The starting design is a 112-residue nanobody that sits against a helix and the neighbouring strands of a bacterial acylphosphatase, with CDR2 making most of the contacts. All structures and binding outcomes here come from a model, and none has been measured.

Target: MQGAVLIEARRIRVTGRVQGVGFRYFSCEQARRQGLLGWVQNEPDGAVTGWLQGNTEAVQRMLLWLEQGPDAARVLLLEVETCELDPGLQGFDIRR

Starting design: EVQLVESGGGLVQAGGSLRLSCVASGIDFSRAYLAWYRQPPGNERDWVATILRTGTDYADSVKGRFTVSRDNAKNTLYLQMNSLEPEDTATYYCWDYNNEIWGQGTLVTVSS

Predicted structure:
Amino acid sequence: MQGAVLIEARRIRVTGRVQGVGFRYFSCEQARRQGLLGWVQNEPDGAVTGWLQGNTEAVQRMLLWLEQGPDAARVLLLEVETCELDPGLQGFDIRR
Amino acid sequence: EVQLVESGGGLVQAGGSLRLSCVASGIDFSRAYLAWYRQPPGNERDWVATILRTGTDYADSVKGRFTVSRDNAKNTLYLQMNSLEPEDTATYYCWDYNNEIWGQGTLVTVSS
Repeated sequence: MQGAVLIEARRIRVTGRVQGVGFRYFSCEQARRQGLLGWVQNEPDGAVTGWLQGNTEAVQRMLLWLEQGPDAARVLLLEVETCELDPGLQGFDIRR
Repeated sequence: EVQLVESGGGLVQAGGSLRLSCVASGIDFSRAYLAWYRQPPGNERDWVATILRTGTDYADSVKGRFTVSRDNAKNTLYLQMNSLEPEDTATYYCWDYNNEIWGQGTLVTVSS
């Protein structure tokens, strides 16, 4: 059984014009469509952070979507960090 | 027509370095989302690295040893592989997320 290789987790930080433009709503919709667990959250400094957990293909396609964002967003930088799995995640949610 | 052509594979001793190239044609390379995958002998294709417009991501097994980059003027994606280990032996493929196509692959053999 090779289950650990099949599921990965990433912490992300998106910088640019990414708050007030539907970014979290559309990110959550896209993540759920891809079958991901995790969350997205606005930060006080204007960034959006999040957690993506799922199979490699779903995580990588979500990263591709996050760099594009919805039409109203302007993504300047996407930062990605490898994380240990969070077994407590139950779905994909918007955090404040 | 959209095509991806990998090159740069070969035989290298453990601890060595190798740079792979993937030349793309028929796409807007500056807007492409590309990745490297590898298929070890007798195994399935494994993801290695992704290059986005502003971000990159790497499989844990290669992080710190491999670097993905692009040269938009040459429509070329690179994979710089350092500190190679025998378990890095595989056929390496580039992948275009937008068009969902593979290159033909280039074989890397790392001897102990």

Residues are numbered sequentially along each chain, not by an antibody scheme. The target's helix presents Gln60, Arg61, Leu63, Leu64 and Glu67, while its strands supply Arg10, Leu76 to Leu78, and Val80. The binder's CDR2 spans both surfaces, and its Tyr33, Trp47, Tyr97 and Glu100 add contacts along the helix. Each design is built on the current lead and compared with it, beginning with this one.

The first mutation is T50H, at a CDR2 threonine that hydrogen-bonds to the target's Gln60. Predicted affinity falls sharply, and the model cannot place the variant reliably. Histidine can also form hydrogen bonds, but its ring is probably too bulky, or holds its polar atoms in the wrong place, to stand in for a short hydroxyl side chain.

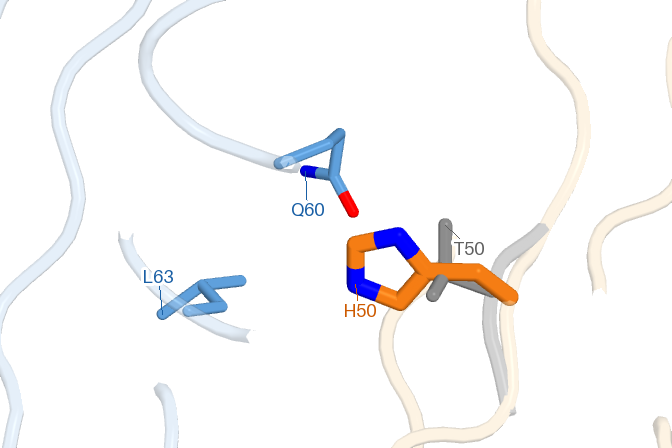
T50H overlaid on the starting pose beside the target's Gln60 and Leu63, with the old side chain gray, the new one orange and target residues blue. Each close-up shows one of several predicted models, with close polar atoms joined by dashes; a bond that most other predictions lack is treated as absent in the text.

T54Q changes a CDR2 threonine that hydrogen-bonds to the target's Glu67 through both backbone and side chain, rests against Leu76 and Leu77, and bonds to the backbone of Leu78. The design ranks far worse, with no dependable binding geometry. Glutamine's extra length may carry its polar end beyond the partners that threonine reaches.

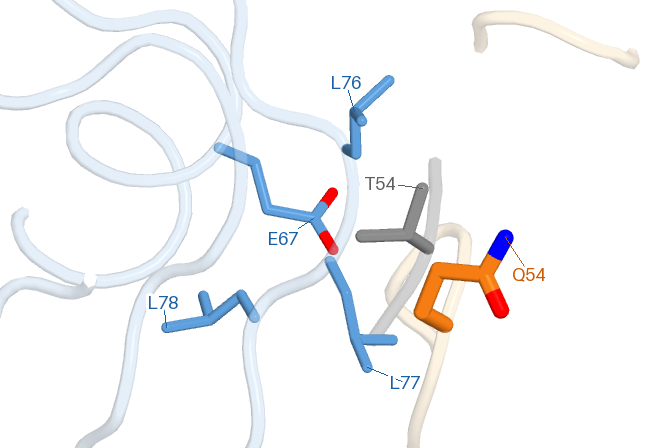
T54Q with the target's Glu67, Leu76, Leu77 and Leu78.

T54N puts a shorter amide in place of the same threonine, which links the target's Glu67 to the strand at Leu76 to Leu78. Computed binding again goes down steeply, and the pose is uncertain. Length alone is therefore an incomplete explanation. Both amides lack threonine's compact pairing of hydroxyl and methyl, which seems suited to a spot that is both polar and greasy.

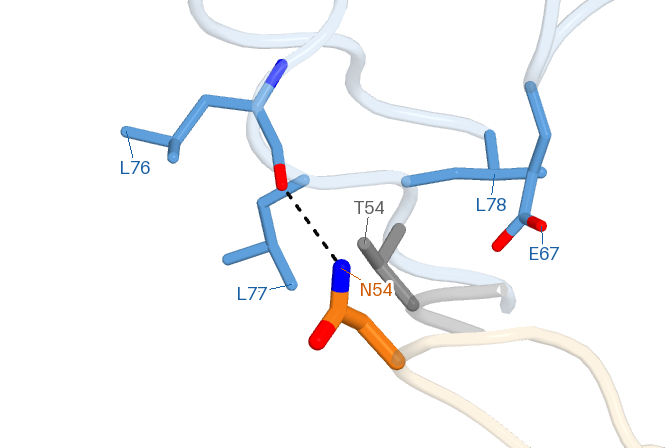
T54N with the target's Glu67 and Leu76 to Leu78.

In L52Q, glutamine replaces a CDR2 leucine that lies against Leu63, Leu64 and Glu67 on the target's helix. This design is much less likely to bind, by the model, which finds no convincing placement for it. The two side chains are similar in size, so the likely cost is burying a polar amide against two leucines that cannot replace its hydrogen bonds to water.

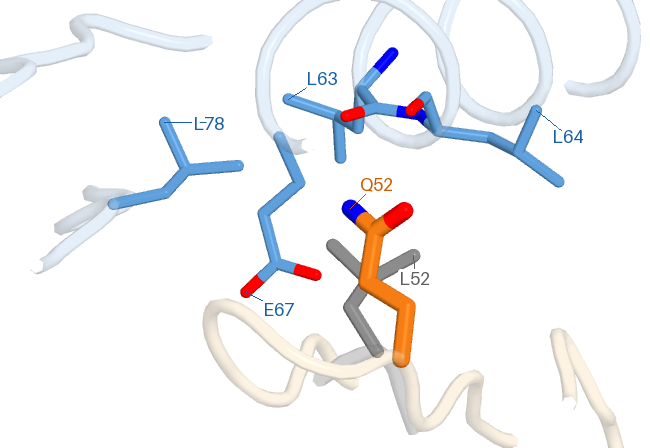
L52Q overlaid on the starting pose, with the target's Leu63, Leu64, Glu67 and Leu78.

T50A returns to the threonine that bonds to the target's Gln60, this time shrinking it. The variant is predicted to bind far more weakly and has no settled pose. Alanine cannot make the side-chain hydrogen bond. Taken with the histidine result, this suggests that the position needs a polar group at just the right reach.

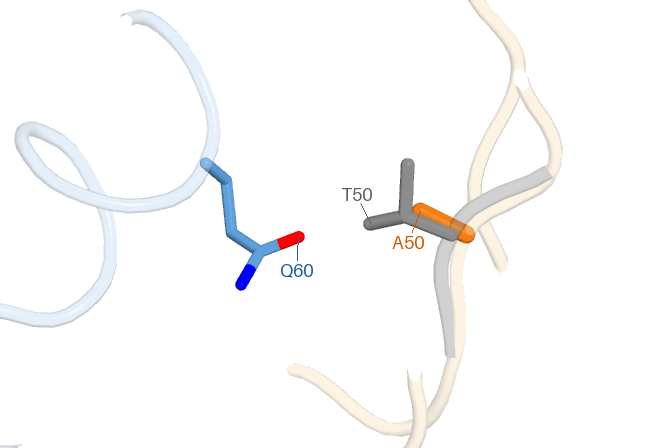
T50A overlaid on the starting pose, with the target's Gln60.

E100D shortens the CDR3 glutamate that forms a salt bridge with the target's Arg61. Predicted affinity falls a long way, and the model loses confidence in the docking. The charge is unchanged, so reach is the likely issue: with one methylene fewer, the carboxylate may no longer meet the arginine.

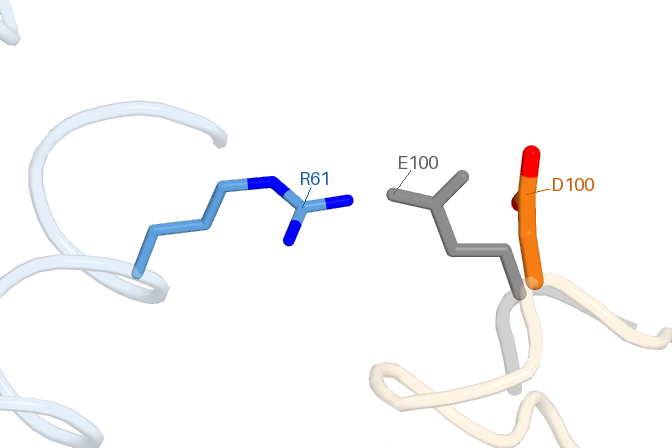
E100D overlaid on the starting pose, with the target's Arg61.

D57N alters a CDR2 aspartate that forms a salt bridge with the target's Arg10, hydrogen-bonds to Gln60 and touches Leu63 and Val80. The design ranks far worse, and its position on the target is unresolved. Asparagine keeps nearly the same shape but is neutral, which points to the charge pairing with Arg10 as the important feature.

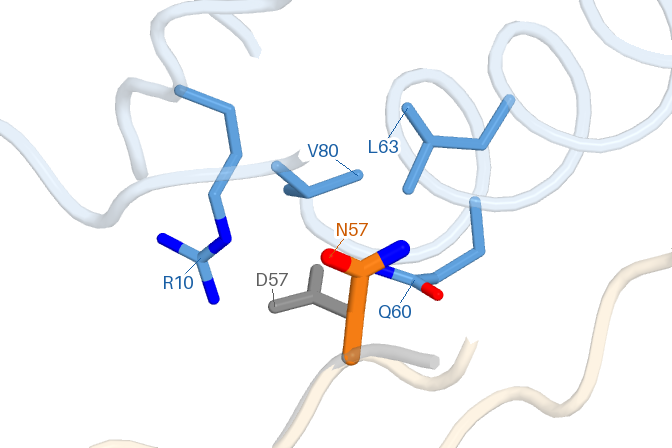
D57N overlaid on the starting pose, with the target's Arg10, Gln60, Leu63 and Val80.

R53A trims a CDR2 arginine whose backbone bonds to the target's Glu67 and whose side chain bonds to the backbones of Glu67 and Val75. Computed binding goes down heavily, and no trustworthy pose emerges. Alanine could in principle keep the backbone bond, so the loss probably lies in the long side chain and the contacts it reaches.

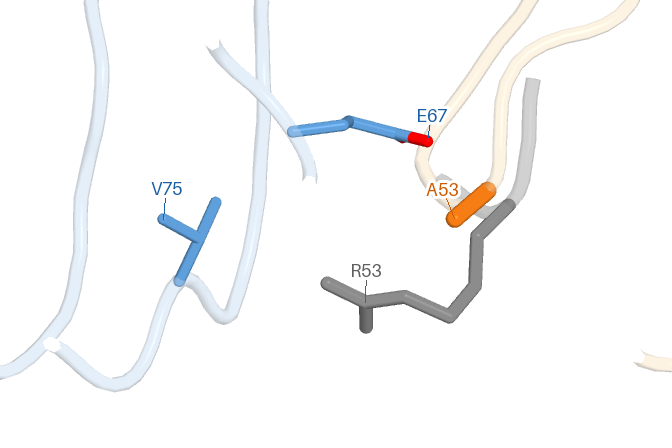
R53A overlaid on the starting pose, with the target's Glu67 and Val75.

R53S offers a small hydroxyl in place of that arginine and its bonds to the target's Glu67 and Val75. By the model, this variant is also far less likely to bind, and it cannot be placed with confidence. Polarity alone seems insufficient, as serine has neither arginine's reach nor its positive charge.

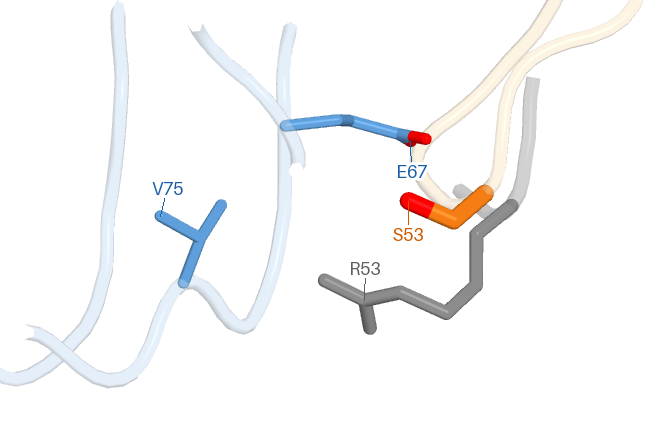
R53S overlaid on the starting pose, with the target's Glu67 and Val75.

Y58W enlarges an aromatic residue at the end of CDR2, whose only target contact is a backbone hydrogen bond to Arg10. Predicted affinity rises, and this design becomes the current lead. Trp58 only grazes Arg10 in this structure. Elsewhere the binder's Thr50 gains contact with the target's Leu64, while Gly55 loses its backbone bond to Glu67 and Asp57 its contact with Val80. These shifts do not clearly explain the gain, though the larger ring may help by supporting the loop.

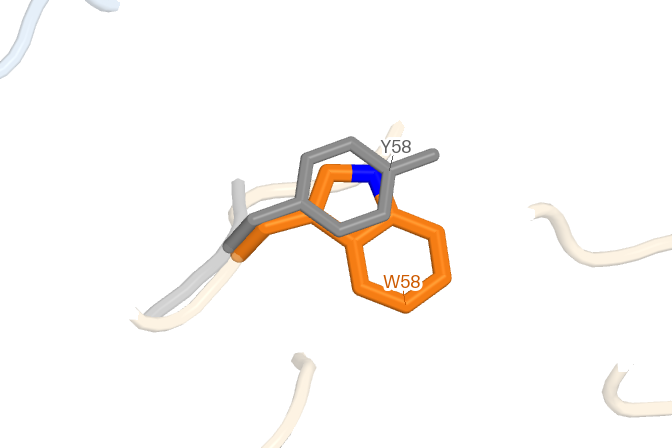
Y58W, with no target residue close enough to be drawn.

With Trp58 carried forward, R53L puts a sizeable nonpolar side chain in place of the arginine that bonds to the target's Glu67 and Val75. The design is predicted to bind more weakly than the current lead. Leu53 keeps the backbone bond to Glu67 and leans against that residue, but the side-chain hydrogen bonds are gone. The penalty is milder than for alanine or serine, although those were made on the starting design. Bulk may recover part of arginine's contribution, with its charged tip providing the rest.

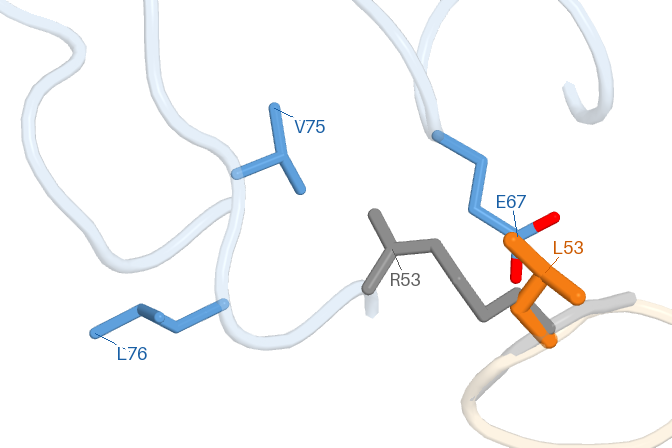
R53L with the target's Glu67, Val75 and Leu76.

G55Y adds an aromatic ring at a CDR2 glycine that has no persistent target contact in the current lead. The variant ranks far worse, without a credible pose. A position with no contacts is not necessarily open space: the ring may crowd the target, or the loop may need backbone angles that glycine adopts most easily.

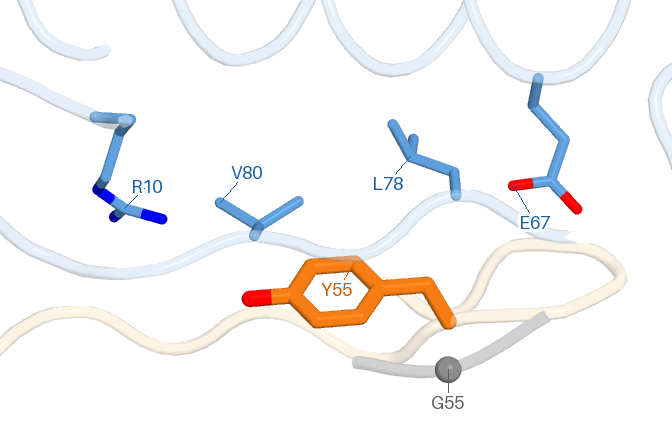
G55Y with the target's Arg10, Glu67, Leu78 and Val80.

Y33I swaps the CDR1 tyrosine resting on the target's Leu64 for a branched aliphatic residue. Computed binding goes down. Ile33 still touches Leu64, so the contacts alone do not account for the drop. A broad, flat ring may simply cover this part of the helix better.

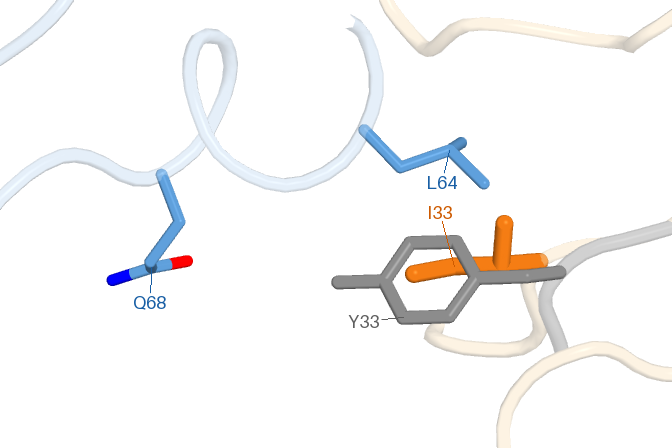
Y33I with the target's Leu64 and Gln68.

T56L replaces the binder's Thr56, a CDR2 residue with no lasting target contact. The design is predicted to bind more tightly and becomes the current lead, carrying Y58W/T56L. Leu56 itself only brushes the target's Val80. However, the binder's Tyr33 now reaches Glu67 and Gln68, and Arg53 trades its bond to the Glu67 backbone for a salt bridge with that residue. The binder's Thr50 loses contact with Leu64, and Tyr97 with Arg61. The benefit is plausibly indirect, arising from a small change in how the nanobody sits on the helix.

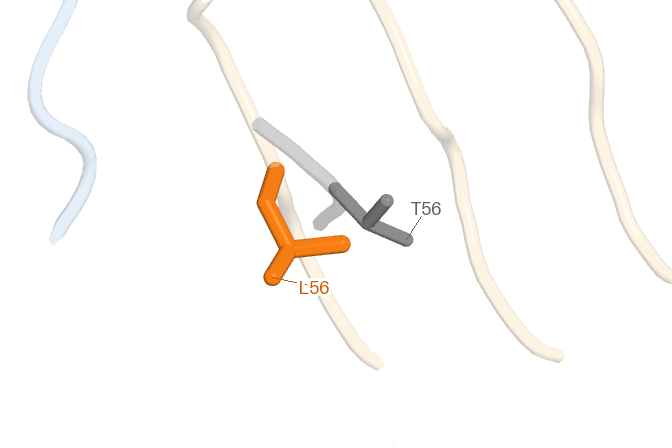
T56L, with no target residue near enough to be shown.

G55R introduces a long, charged side chain at the glycine, whose backbone bonds to the target's Glu67 again in the current lead. Predicted affinity falls steeply, and the model settles on no clear arrangement. A positive charge near Glu67 evidently does not compensate. Since tyrosine fares similarly, limited room or a need for glycine's backbone freedom is the likelier explanation.

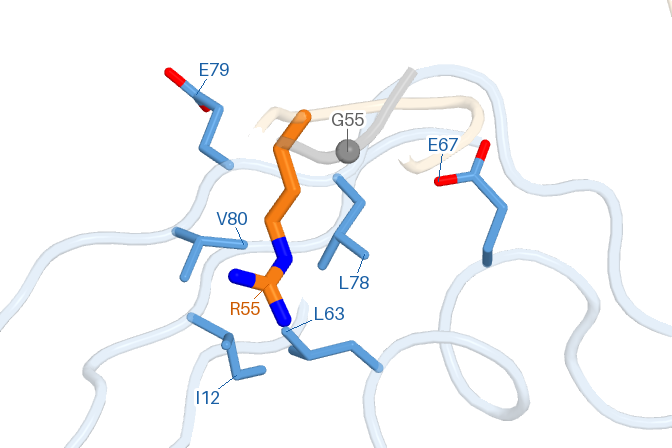
G55R overlaid on the current lead's pose, with the target's Ile12, Leu63, Glu67 and Leu78 to Val80.

D57Y puts an aromatic residue in place of the aspartate that pairs with the target's Arg10, bonds to Gln60 and touches Leu63 and Val80. The model finds this design far less likely to bind and gives it no reliable pose. Like asparagine, tyrosine removes the negative charge, and the nearby hydrophobic residues apparently offer too little to make up for the salt bridge.

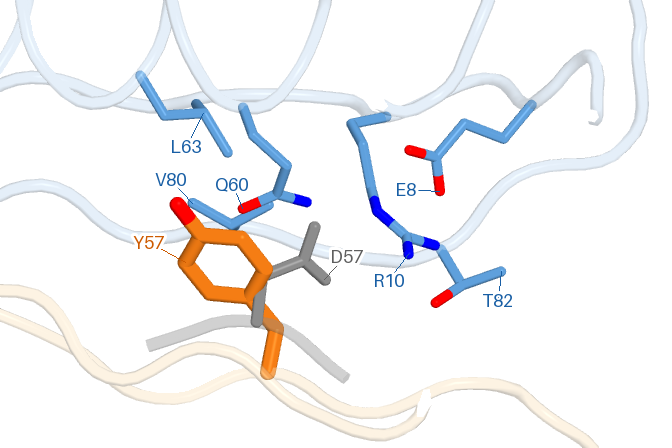
D57Y with the target's Glu8, Arg10, Gln60, Leu63, Val80 and Thr82.

W95P changes a tryptophan at the base of CDR3 that makes no sustained contact with the target. The design ranks far worse. Pro95 makes no such contact either. The binder's Tyr33 loses Glu67 and Gln68, and Arg53 gives up its salt bridge for the earlier bond to the Glu67 backbone, while Thr50 gains contact with Leu64 and Leu52 with Leu78. Proline removes both a large ring and a backbone NH, so it probably disturbs the nanobody's own structure beneath the binding loops.

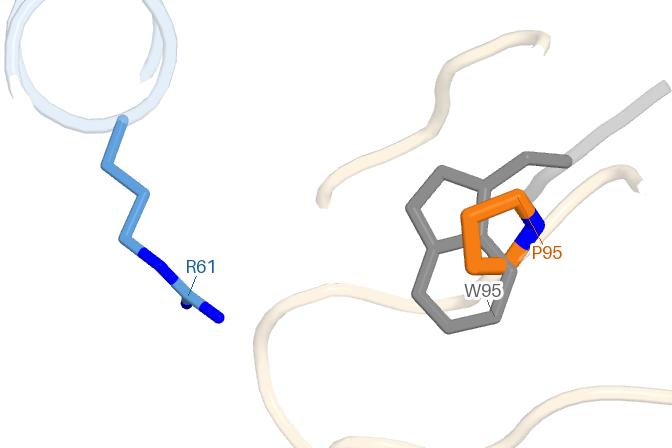
W95P with the target's Arg61.

The best design overall is Y58W/T56L, which ranks far better than the start and has a moderately confident predicted interface. In its final structure, Trp58 makes the backbone bond to the target's Arg10, the framework's Lys63 bonds to the target's Thr82, and Glu100 shows no steady salt bridge to Arg61.

Final design: EVQLVESGGGLVQAGGSLRLSCVASGIDFSRAYLAWYRQPPGNERDWVATILRTGLDWADSVKGRFTVSRDNAKNTLYLQMNSLEPEDTATYYCWDYNNEIWGQGTLVTVSS

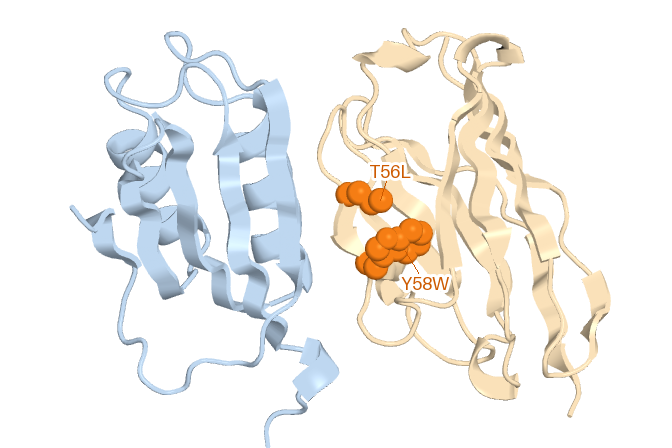
The final complex, with the target pale blue, the binder pale orange and the side chains that differ from the start as orange spheres.

Against this target, the predictions favor a CDR2 that ties the helix to the neighbouring strands with closely fitted side chains. The binder needs the charge of Asp57 opposite the target's Arg10, and the length and charged tip of Arg53 at Glu67 and Val75. Small threonines suit position 50, facing Gln60, and position 54, between Glu67 and the Leu78 backbone. The helix patch at Leu63 and Leu64 prefers nonpolar cover from Leu52, with the aromatic Tyr33 alongside. Glutamate is favored over aspartate at position 100, although its pairing with Arg61 is not constant.

The predictions disfavor amides at binder positions 52, 54 and 57, small residues at 53, bulky replacements for Gly55 and proline at 95. Even conservative changes at the central contacts are costly. The computed gains come instead from larger hydrophobic residues at 56 and 58, whose side chains make little contact with the target and may help by positioning the residues that do.